# Side-chain replacements in an antibody Fv against a CheW-like protein

The target was a CheW-like domain-containing protein from an Elusimicrobiota bacterium.

Target sequence: MDWLMFGSFCVRFVCKGECFNVNWGEVLMLKQKTAGYVNKVVVLDTSTKWIYIGTLVEEDNSFFVLKEVDAFDVSDTALSKQEYVRMVKKDGVAPNRSKALVLKTIVTGITLVEDILI

Starting Fv, numbered sequentially along each chain: VH: QVQLVQSGAEVKKPGASVKVSCKASGYNFKVEYMNWVRQAPGQGLEWMGWIKPYSGETNYAQKVQGRVTMTADTSTSTAYMDLRSLRSDDTAVYYCARKTRPQPGERRREMDVWGQGTTVTVSS VL: DIVMTQTPLSLSVTPGQPASISCKSSQSLVDDDGDSLLYWYLQKPGQPPQLLIYEASNRASGVPDRFSGSGSGTDFTLKISRVEAEDVGIYYCMQTLQPPYTFGQGTKVEIK

Predicted structure:
């Protein structure tokens, strides 16, 4: 369960019709489900035609931040998606970008390259 | 630093075969199409086909279908074009040219790097 | 097959003057994303072709800004604002919307 730390704000709870003021400054930073993925090579599947493969550096509420990224259009490559991710597991990424920020809202899945089944 | 270096000129008789090589360096050979384009003396450019180096899948122009075989050796990053049953009208300079795959926010550059060309002369 | 027609086939230009080359396709070159898959190449004497313009209007890396491409659909134009001696050669348009990929006949540009 991941938590985000915010400044103070009022949150309305619909329990007895009363407003409760919660200080989010005391809430621990939410643990991301991807915390163990930092500094590892990931595949980002997206709702677009684009797929991103690179090393996860960090993330915030809006973005995954990747380094040494290869981004490609699965419909316009010399390899199928399956062929490409298996090649990356064997041979590593051949990056075409040193850094990329990818909007989390378009990401439909994240997989460690080390977890790709051959 | 991307380079395509082709094999040397060939002189052939009608009915023979020729195999032209194209050695790639400076990029990931497996992931980008390799095209073959030829140019007869004093004529324009004619696309012959492409190969996907990793899978070996090919697409050949109709004019050379049945006489051409394109292959790739990913361990040496080398593409090959084998043209059989040569005719005098196969006399041309043969080029390899890579297709650059697109990236998000980029447009397709198509055939951005070409080999130096291989002259094939077919004469009796 | 998509037929690519270039005009003129030959062009003699006084140095420093503009040049314009037309390329017309037998069908629309617009892909599913709305981009025109039209490319311009220059083949200098004794050299392989080099990419000048990709997707109708974008200059390739290292191409001087005196070169510009325009057009969409079936009608395309390459312009050279001031022709220089190093611009001599044969200019080709090419489509990649569908195989077989096809070239125009070429336009030979000379200095007079």
């Amino acid at each position: 369960m991941d938590w985000l730390m915010f400044g103070s704000f009022c949150v309305r709870f619909v329990c007895k019709g009363e407003c409760f003021n919660v200080n989010w400054g005391e809430v621990l930073m939410l643990k991301q489900k991807t915390a163990g993925y930092v500094n590892k090579v990931v595949v980002l599947d997206t709702s677009t035609k684009w797929i991103y493969i690179g090393t996860l550096v960090e993330e915030d509420n809006s973005f995954f931040v990747l380094k040494e990224v290869d981004a490609f259009d699965v419909s316009d490559t010399a390899l199928s998606k399956q062929e490409y991710v298996r090649m990356v597991k064997k041979d590593g990424v051949a990056p075409n970008r040193s850094k990329a920020l990818v909007l989390k809202t378009i990401v439909t899945g994240i997989t460690l390259v080390e977890d790709i089944l051959i | 630093q991307v380079q395509l270096v082709q094999s040397g000129a060939e002189v052939k008789k009608p009915g023979a075969s020729v195999k032209v090589s194209c050695k790639a360096s400076g990029y990931n050979f497996k992931v980008e199409y390799m095209n073959w384009v030829r140019q007869a003396p004093g004529q324009g450019l004619e696309w012959m086909g492409w190969i996907k180096p990793y899978s070996g899948e090919t697409n050949y122009a109709q004019k050379v279908q049945g006489r051409v075989t394109m292959t790739a050796d990913t361990s040496t990053s080398t593409a090959y074009m084998d043209l059989r049953s040569l005719r005098s009208d196969d006399t041309a300079v043969y080029y390899c040219a890579r297709k650059t795959r697109p990236q998000p926010g980029e447009r397709r550059r198509e055939m951005d790097v070409w080999g130096q060309g291989t002259t094939v002369t077919v004469s009796s | 097959d998509i037929v690519m027609t270039q005009t003129p086939l030959s062009l003699s230009v006084t140095p420093g003057q503009p040049a314009s080359i037309s390329c017309k396709s037998s069908q629309s070159l617009v892909d599913d994303d709305g981009d025109s898959l039209l490319y311009w190449y220059l083949q200098k004497p004794g050299q392989p072709p080099q990419l000048l313009i990709y997707e109708a209007s974008n200059r390739a890396s290292g191409v001087p800004d005196r070169f510009s491409g325009s057009g969409s659909g079936t009608d395309f134009t390459l312009k050279i604002s001031r022709v220089e001696a190093e611009d001599v050669g044969i200019y080709y348009c090419m489509q990649t919307l569908q195989p077989p990929y096809t070239f125009g006949q070429g336009t030979k540009v000379e200095i007079k």

Nothing was measured at the bench; every structure and every effect on binding was a model's prediction.

## Step 1

The first replacements were heavy Pro53 to Ile in CDR-H2, with heavy Arg101 to Asn and Pro104 to Lys in CDR-H3. The starting design had no reliable placement on the target, so its contacts were unknown. Relative to that design, the running best, predicted binding deteriorated. Losing two prolines may have loosened the loops, but the variant's pose was also too uncertain to tell.

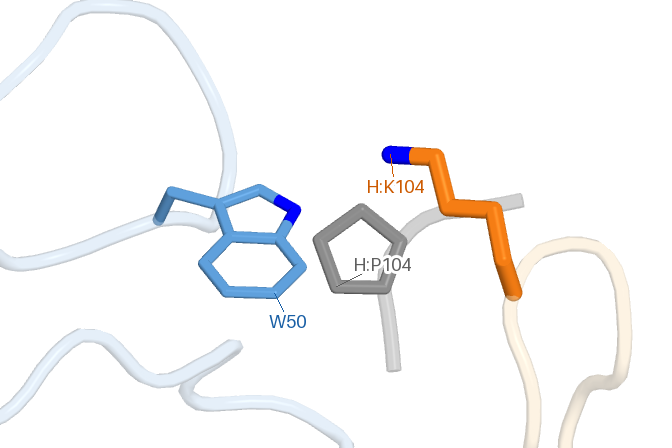
Heavy Pro104 to Lys near target Trp50, with the old binder laid onto the new pose, the old side chain gray, the new one orange and the target's residues blue. Dashes in these pictures mark polar contacts in a single prediction; the text goes by what most predictions agree on, which may be fewer bonds.

## Step 2

Heavy Lys52 to Met in CDR-H2 came with heavy Lys99 to His and Pro102 to Tyr in CDR-H3. With these introduced, the computed affinity fell. The set removed two positive charges and added aromatic bulk, but gave no dependable interface to explain the loss.

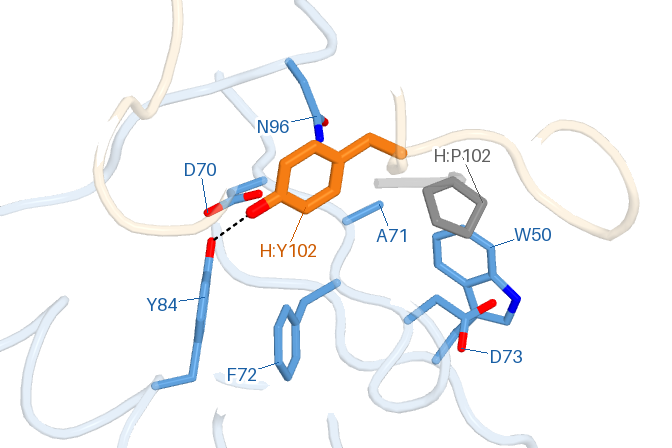
Heavy Pro102 to Tyr among target residues including Trp50, Asp70, Phe72 and Tyr84.

## Step 3

Heavy Asn28 to Asp in CDR-H1 and heavy Pro104 to Glu added two carboxylates. Under this pair, modelled affinity went down, and the pose stayed unresolved. Both charges had now fared poorly at heavy 104, perhaps because the proline ring mattered, although neither was tried alone.

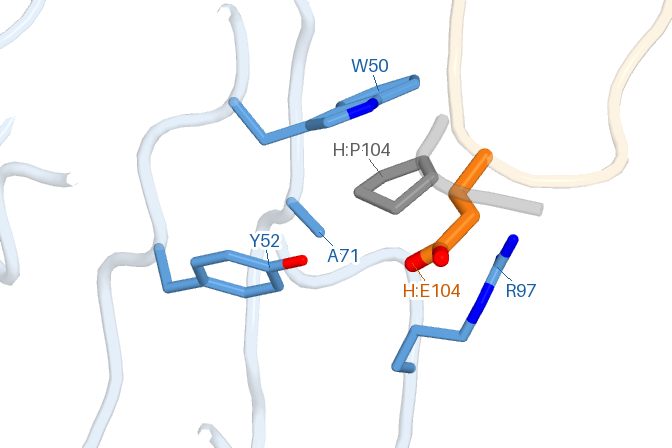
Heavy Pro104 to Glu with target Trp50, Tyr52, Ala71 and Arg97.

## Step 4

Heavy Lys52 to Ala, Tyr54 to Phe and Arg101 to Tyr took a charge and a hydroxyl from CDR-H2 and a charge from CDR-H3. The prediction flagged this variant as probably looser than the running best. It did not dock convincingly, and no single replacement could be blamed.

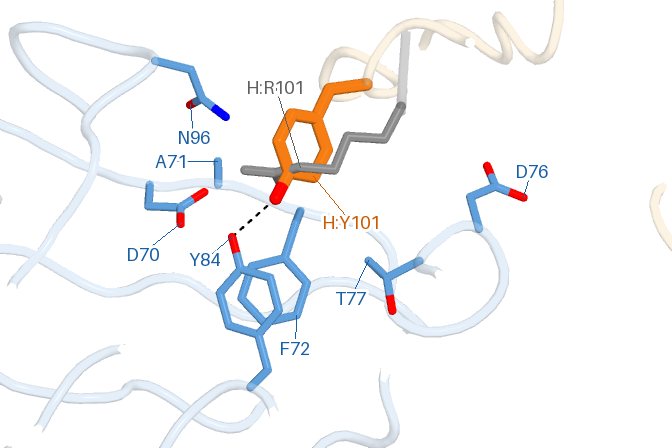
Heavy Arg101 to Tyr among target residues including Asp70, Phe72, Asp76 and Tyr84.

## Step 5

Heavy Tyr33 to Val, Pro53 to Phe and Arg101 to Ala put a new nonpolar side chain in each heavy-chain CDR. In their presence, predicted binding appeared diminished. Hydrophobic groups generally help when they meet a matching surface, and here no clear binding mode emerged.

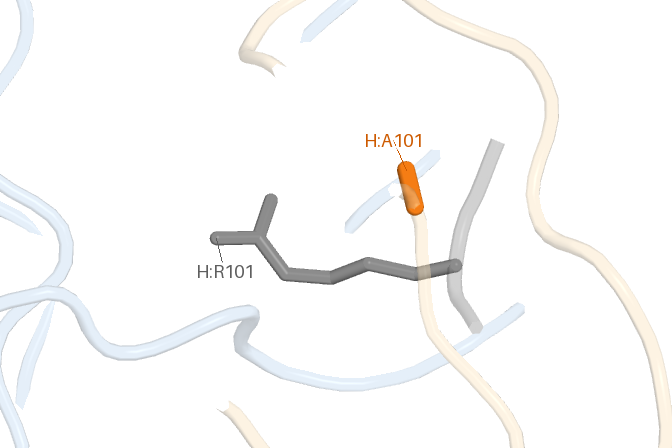
Heavy Arg101 to Ala, with the old binder laid onto the new pose and no target residue near enough to draw.

## Step 6

Heavy Lys52 to Asn, made alone, exchanged a long cationic side chain for a short neutral amide. This replacement weakened modelled binding. The placement remained uncertain, but simply removing the charge at this position was evidently not enough.

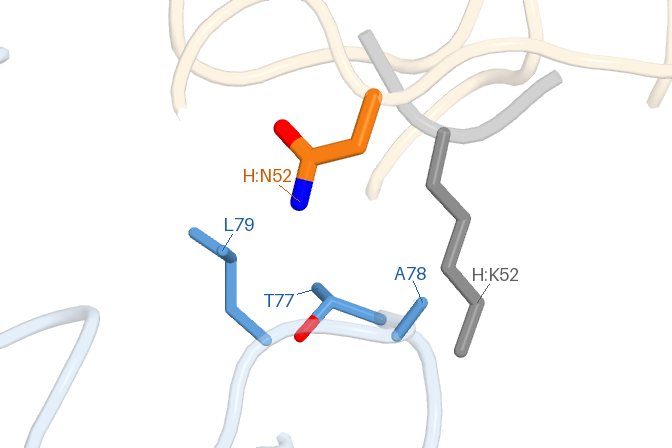
Heavy Lys52 to Asn beside target Thr77, Ala78 and Leu79.

## Step 7

Heavy Tyr54 to Arg and Arg101 to Gln in effect moved a positive charge from CDR-H3 to CDR-H2. Relative to the running best, computed binding deteriorated. There were no trustworthy contacts to show why.

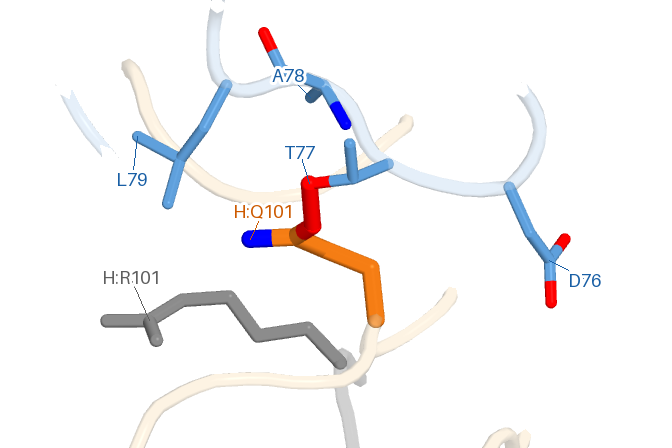
Heavy Arg101 to Gln near target Asp76, Thr77, Ala78 and Leu79, with the old binder laid onto the new pose.

## Step 8

Heavy Val31 to Glu put an acid in place of a small hydrophobic residue in CDR-H1. With it introduced, the expected affinity fell. The position seemed to prefer valine's compact, nonpolar character, though no firm pose supported that reading.

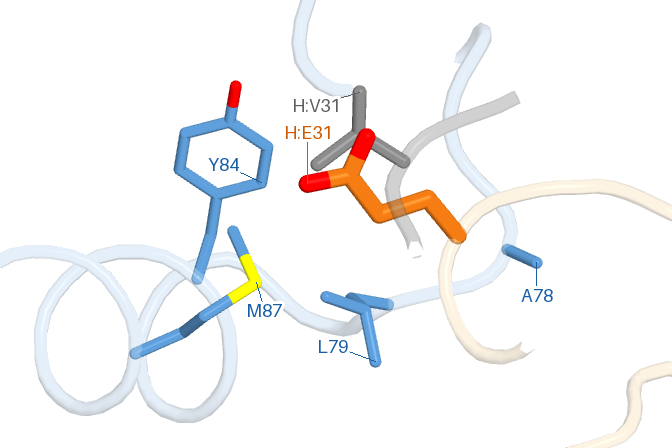
Heavy Val31 to Glu with target Ala78, Leu79, Tyr84 and Met87.

## Step 9

Heavy Tyr54 to Asp traded a phenol ring for a short carboxylate. Under this replacement, predicted affinity went down, again without a settled pose. Phe, Arg and Asp had now all appeared here in losing variants, suggesting a preference for tyrosine, though only Asp was tested alone. The starting design remained the running best.

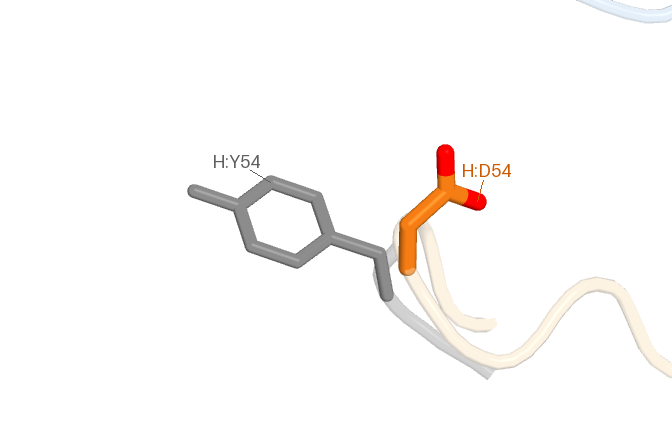
Heavy Tyr54 to Asp, with the old binder laid onto the new pose and no target residue within drawing range.

## Step 10

Heavy Lys52 to Phe and Glu57 to Ser replaced two charged CDR-H2 residues whose partners were unknown. The prediction flagged the pair as probably far tighter than the running best, and both were carried forward.

The Fv now had a credible pose. Heavy Phe52 lay against target Ala78 and Leu79, and heavy Ser57 also touched target Ala78. This nonpolar stretch of loop plausibly suited a broad ring with a small neighbour. Met, Ala and Asn at heavy 52 had brought no such gain, but those variants all retained heavy Glu57, so the credit belonged to the pair.

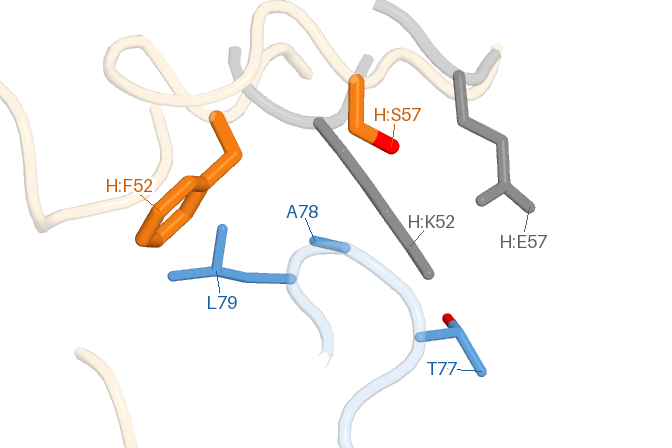
Heavy Lys52 to Phe and Glu57 to Ser beside target Thr77, Ala78 and Leu79.

## Step 11

Next came heavy Tyr54 to Lys, Ser57 to Pro and, in CDR-H3, Arg109 to Phe. The tyrosine had rested on target Met87 and the serine on target Ala78, while the arginine sat near the like-charged target Lys49. In the presence of these replacements, modelled binding appeared greatly diminished, and they were dropped.

The defined pose was gone. Lost aromatic packing or a proline distorting CDR-H2 could have outweighed any relief of repulsion, but the effects were inseparable.

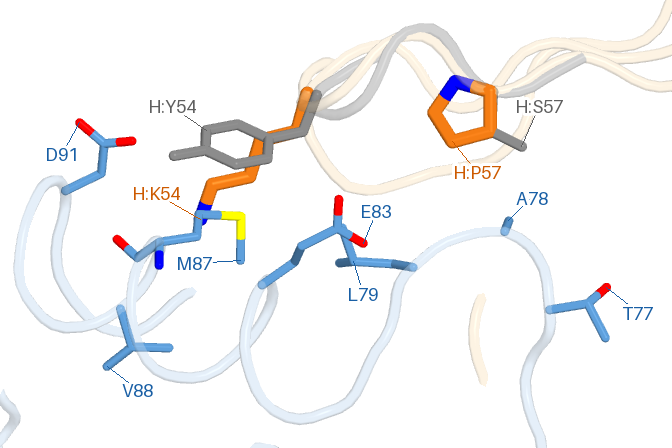
Heavy Tyr54 to Lys and Ser57 to Pro, laid onto the earlier design's pose, near target residues including Ala78, Leu79, Met87 and Asp91.

## Step 12

Heavy Glu32 to Gln and Tyr33 to Asp altered adjacent CDR-H1 residues. The glutamate had no persistent partner on the target, whereas the tyrosine hydrogen-bonded to target Asp76 and leaned on target Ala78. The pair sharply weakened predicted binding and was not kept.

The Fv could no longer be placed reliably. The likelier cause was exchanging a packing ring for a negative charge near target Asp76, although heavy Gln32 could have contributed.

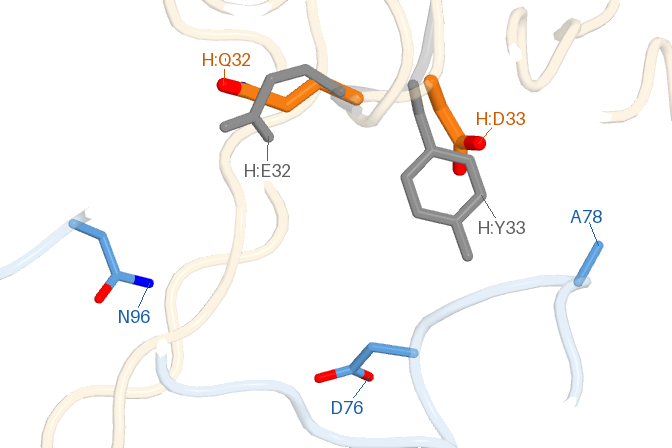
Heavy Tyr33 to Asp and Glu32 to Gln with target Asp76, Ala78 and Asn96.

## Step 13

Heavy Tyr33 to Phe and Pro102 to Ser were combined with light Asp33 to Glu in CDR-L1. The tyrosine had engaged target Asp76 and Ala78, the proline touched target Trp50, and the aspartate formed a salt bridge with target Lys49. Relative to the running best, computed binding improved, and all three were kept.

Heavy Phe33 gave up the hydrogen bond but lay against target Thr77 and Ala78. Heavy Ser102 still touched target Trp50 and hydrogen-bonded to target Asp76 through both backbone and side chain. Light Glu33 kept the salt bridge and also packed against that lysine.

Elsewhere, heavy Val31, Phe52 and Arg101 gained packing against target Tyr84, Thr77 and Asp76, respectively. Heavy Lys30 and Trp50 lost theirs against target Asp91 and Ala78, and heavy Ser55 lost its hydrogen bond to the target Ala78 backbone. Serine offers an amide NH and a hydroxyl that proline lacks, a plausible source of the gain, though none of the three was isolated.

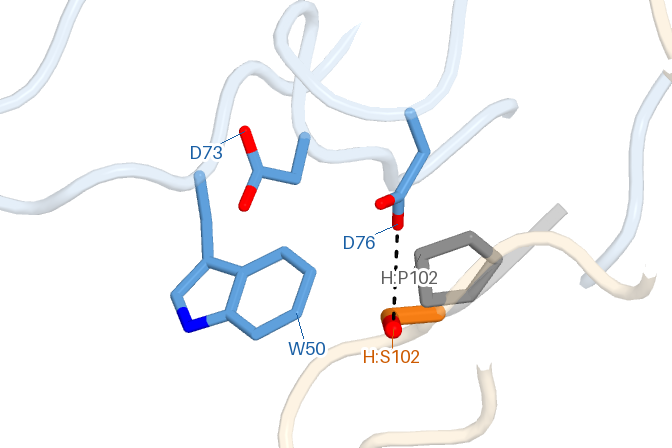
Heavy Pro102 to Ser with target Trp50, Asp73 and Asp76.

## Step 14

Heavy Gln103 to Ser shortened a CDR-H3 residue that had rested against target Asn96. With it introduced, predicted affinity rose, and this became the running best.

Heavy Ser103 hydrogen-bonded to target Arg97. In CDR-H1, heavy Asn28 gained a hydrogen bond to the target Pro95 backbone, and heavy Val31 reached target Ala94. Heavy Lys30 exchanged its salt bridge with target Asp91 for a hydrogen bond to that residue's backbone. The smaller side chain may have let both loops seat better.

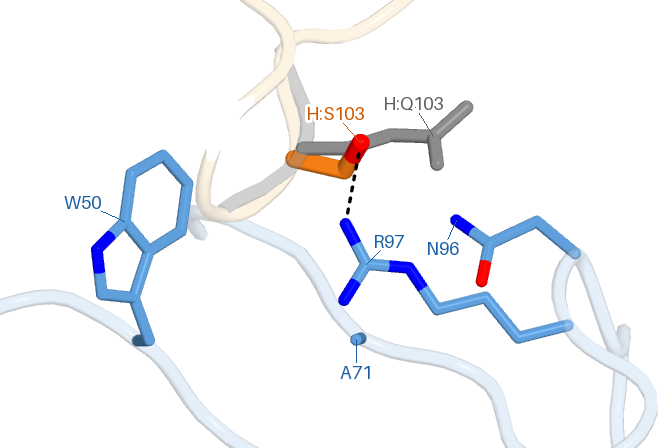
Heavy Gln103 to Ser with target Trp50, Ala71, Asn96 and Arg97.

## Step 15

Heavy Arg109 to Leu removed a side chain that formed salt bridges with target Asp73 and Asp76, packed against the latter, and lay near the positive target Lys49. Under this replacement, modelled affinity went up, and it was kept.

Heavy Leu109 made no lasting target contact. Instead, heavy Arg108 took up a salt bridge with target Asp76 and itself approached target Lys49. Heavy Asn28 gained a hydrogen bond to the target Ala94 backbone, while packing was lost between heavy Phe33 and target Asp76, and between light Glu33 and target Lys49. One arginine may have sufficed for this mixed-charge patch, but repulsion persisted, and the contacts did not clearly explain the gain.

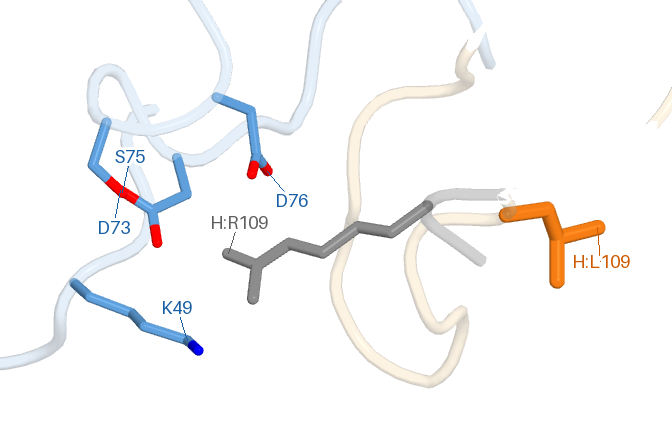
Heavy Arg109 to Leu with target Lys49, Asp73, Ser75 and Asp76.

## The final design and what the target favored

The overall best was the design from step 15. It carried heavy Tyr33 to Phe, Lys52 to Phe, Glu57 to Ser, Pro102 to Ser, Gln103 to Ser and Arg109 to Leu, plus light Asp33 to Glu. It was predicted to bind far better than the start, through a confidently modelled interface.

Final sequence: VH: QVQLVQSGAEVKKPGASVKVSCKASGYNFKVEFMNWVRQAPGQGLEWMGWIFPYSGSTNYAQKVQGRVTMTADTSTSTAYMDLRSLRSDDTAVYYCARKTRSSPGERRLEMDVWGQGTTVTVSS VL: DIVMTQTPLSLSVTPGQPASISCKSSQSLVDDEGDSLLYWYLQKPGQPPQLLIYEASNRASGVPDRFSGSGSGTDFTLKISRVEAEDVGIYYCMQTLQPPYTFGQGTKVEIK

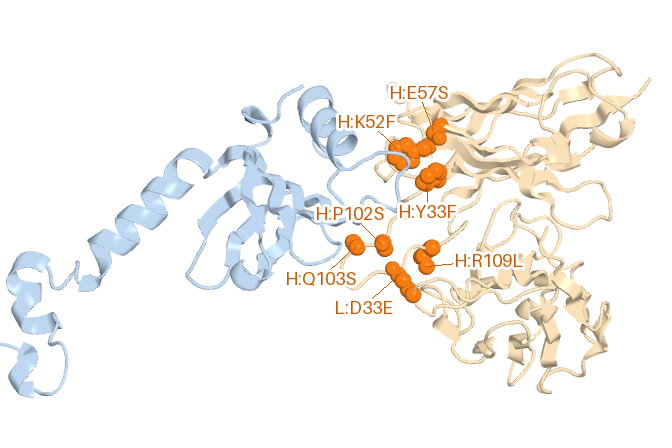
The whole final complex, with the target pale blue, the binder pale orange and the side chains that differ from the start as orange spheres.

The predictions favored aromatic rings at heavy 33, 52 and 54 along the target loop from Thr77 to Leu79, with a small serine at heavy 57. Heavy Tyr54 also met target Met87 and hydrogen-bonded to target Asp91. The nonpolar heavy Val31 covered target Tyr84, Met87 and Ala94, while the polar heavy Asn28 and Lys30 held nearby target backbone.

In CDR-H3, they favored small hydrogen-bonding residues at heavy 102 and 103, facing target Asp76 and Arg97. Two original residues flanked these. Heavy Arg101 paired with target Asp70, lay against target Phe72 and hydrogen-bonded to target Tyr84, and heavy Pro104 nestled among target Trp50, Tyr52, Ala71 and Arg97. Complementary charges completed the site, with heavy Arg108 on target Asp76 and light Glu33 on target Lys49, while leucine was preferred to arginine at heavy 109.

The predictions argued against acids at heavy 31 and 54, and against asparagine at heavy 52. Less certainly, because these came only in combinations, they disfavored aspartate at heavy 33, a positive charge at heavy 54, proline at heavy 57, and the loss of heavy Pro53, Arg101 or Pro104.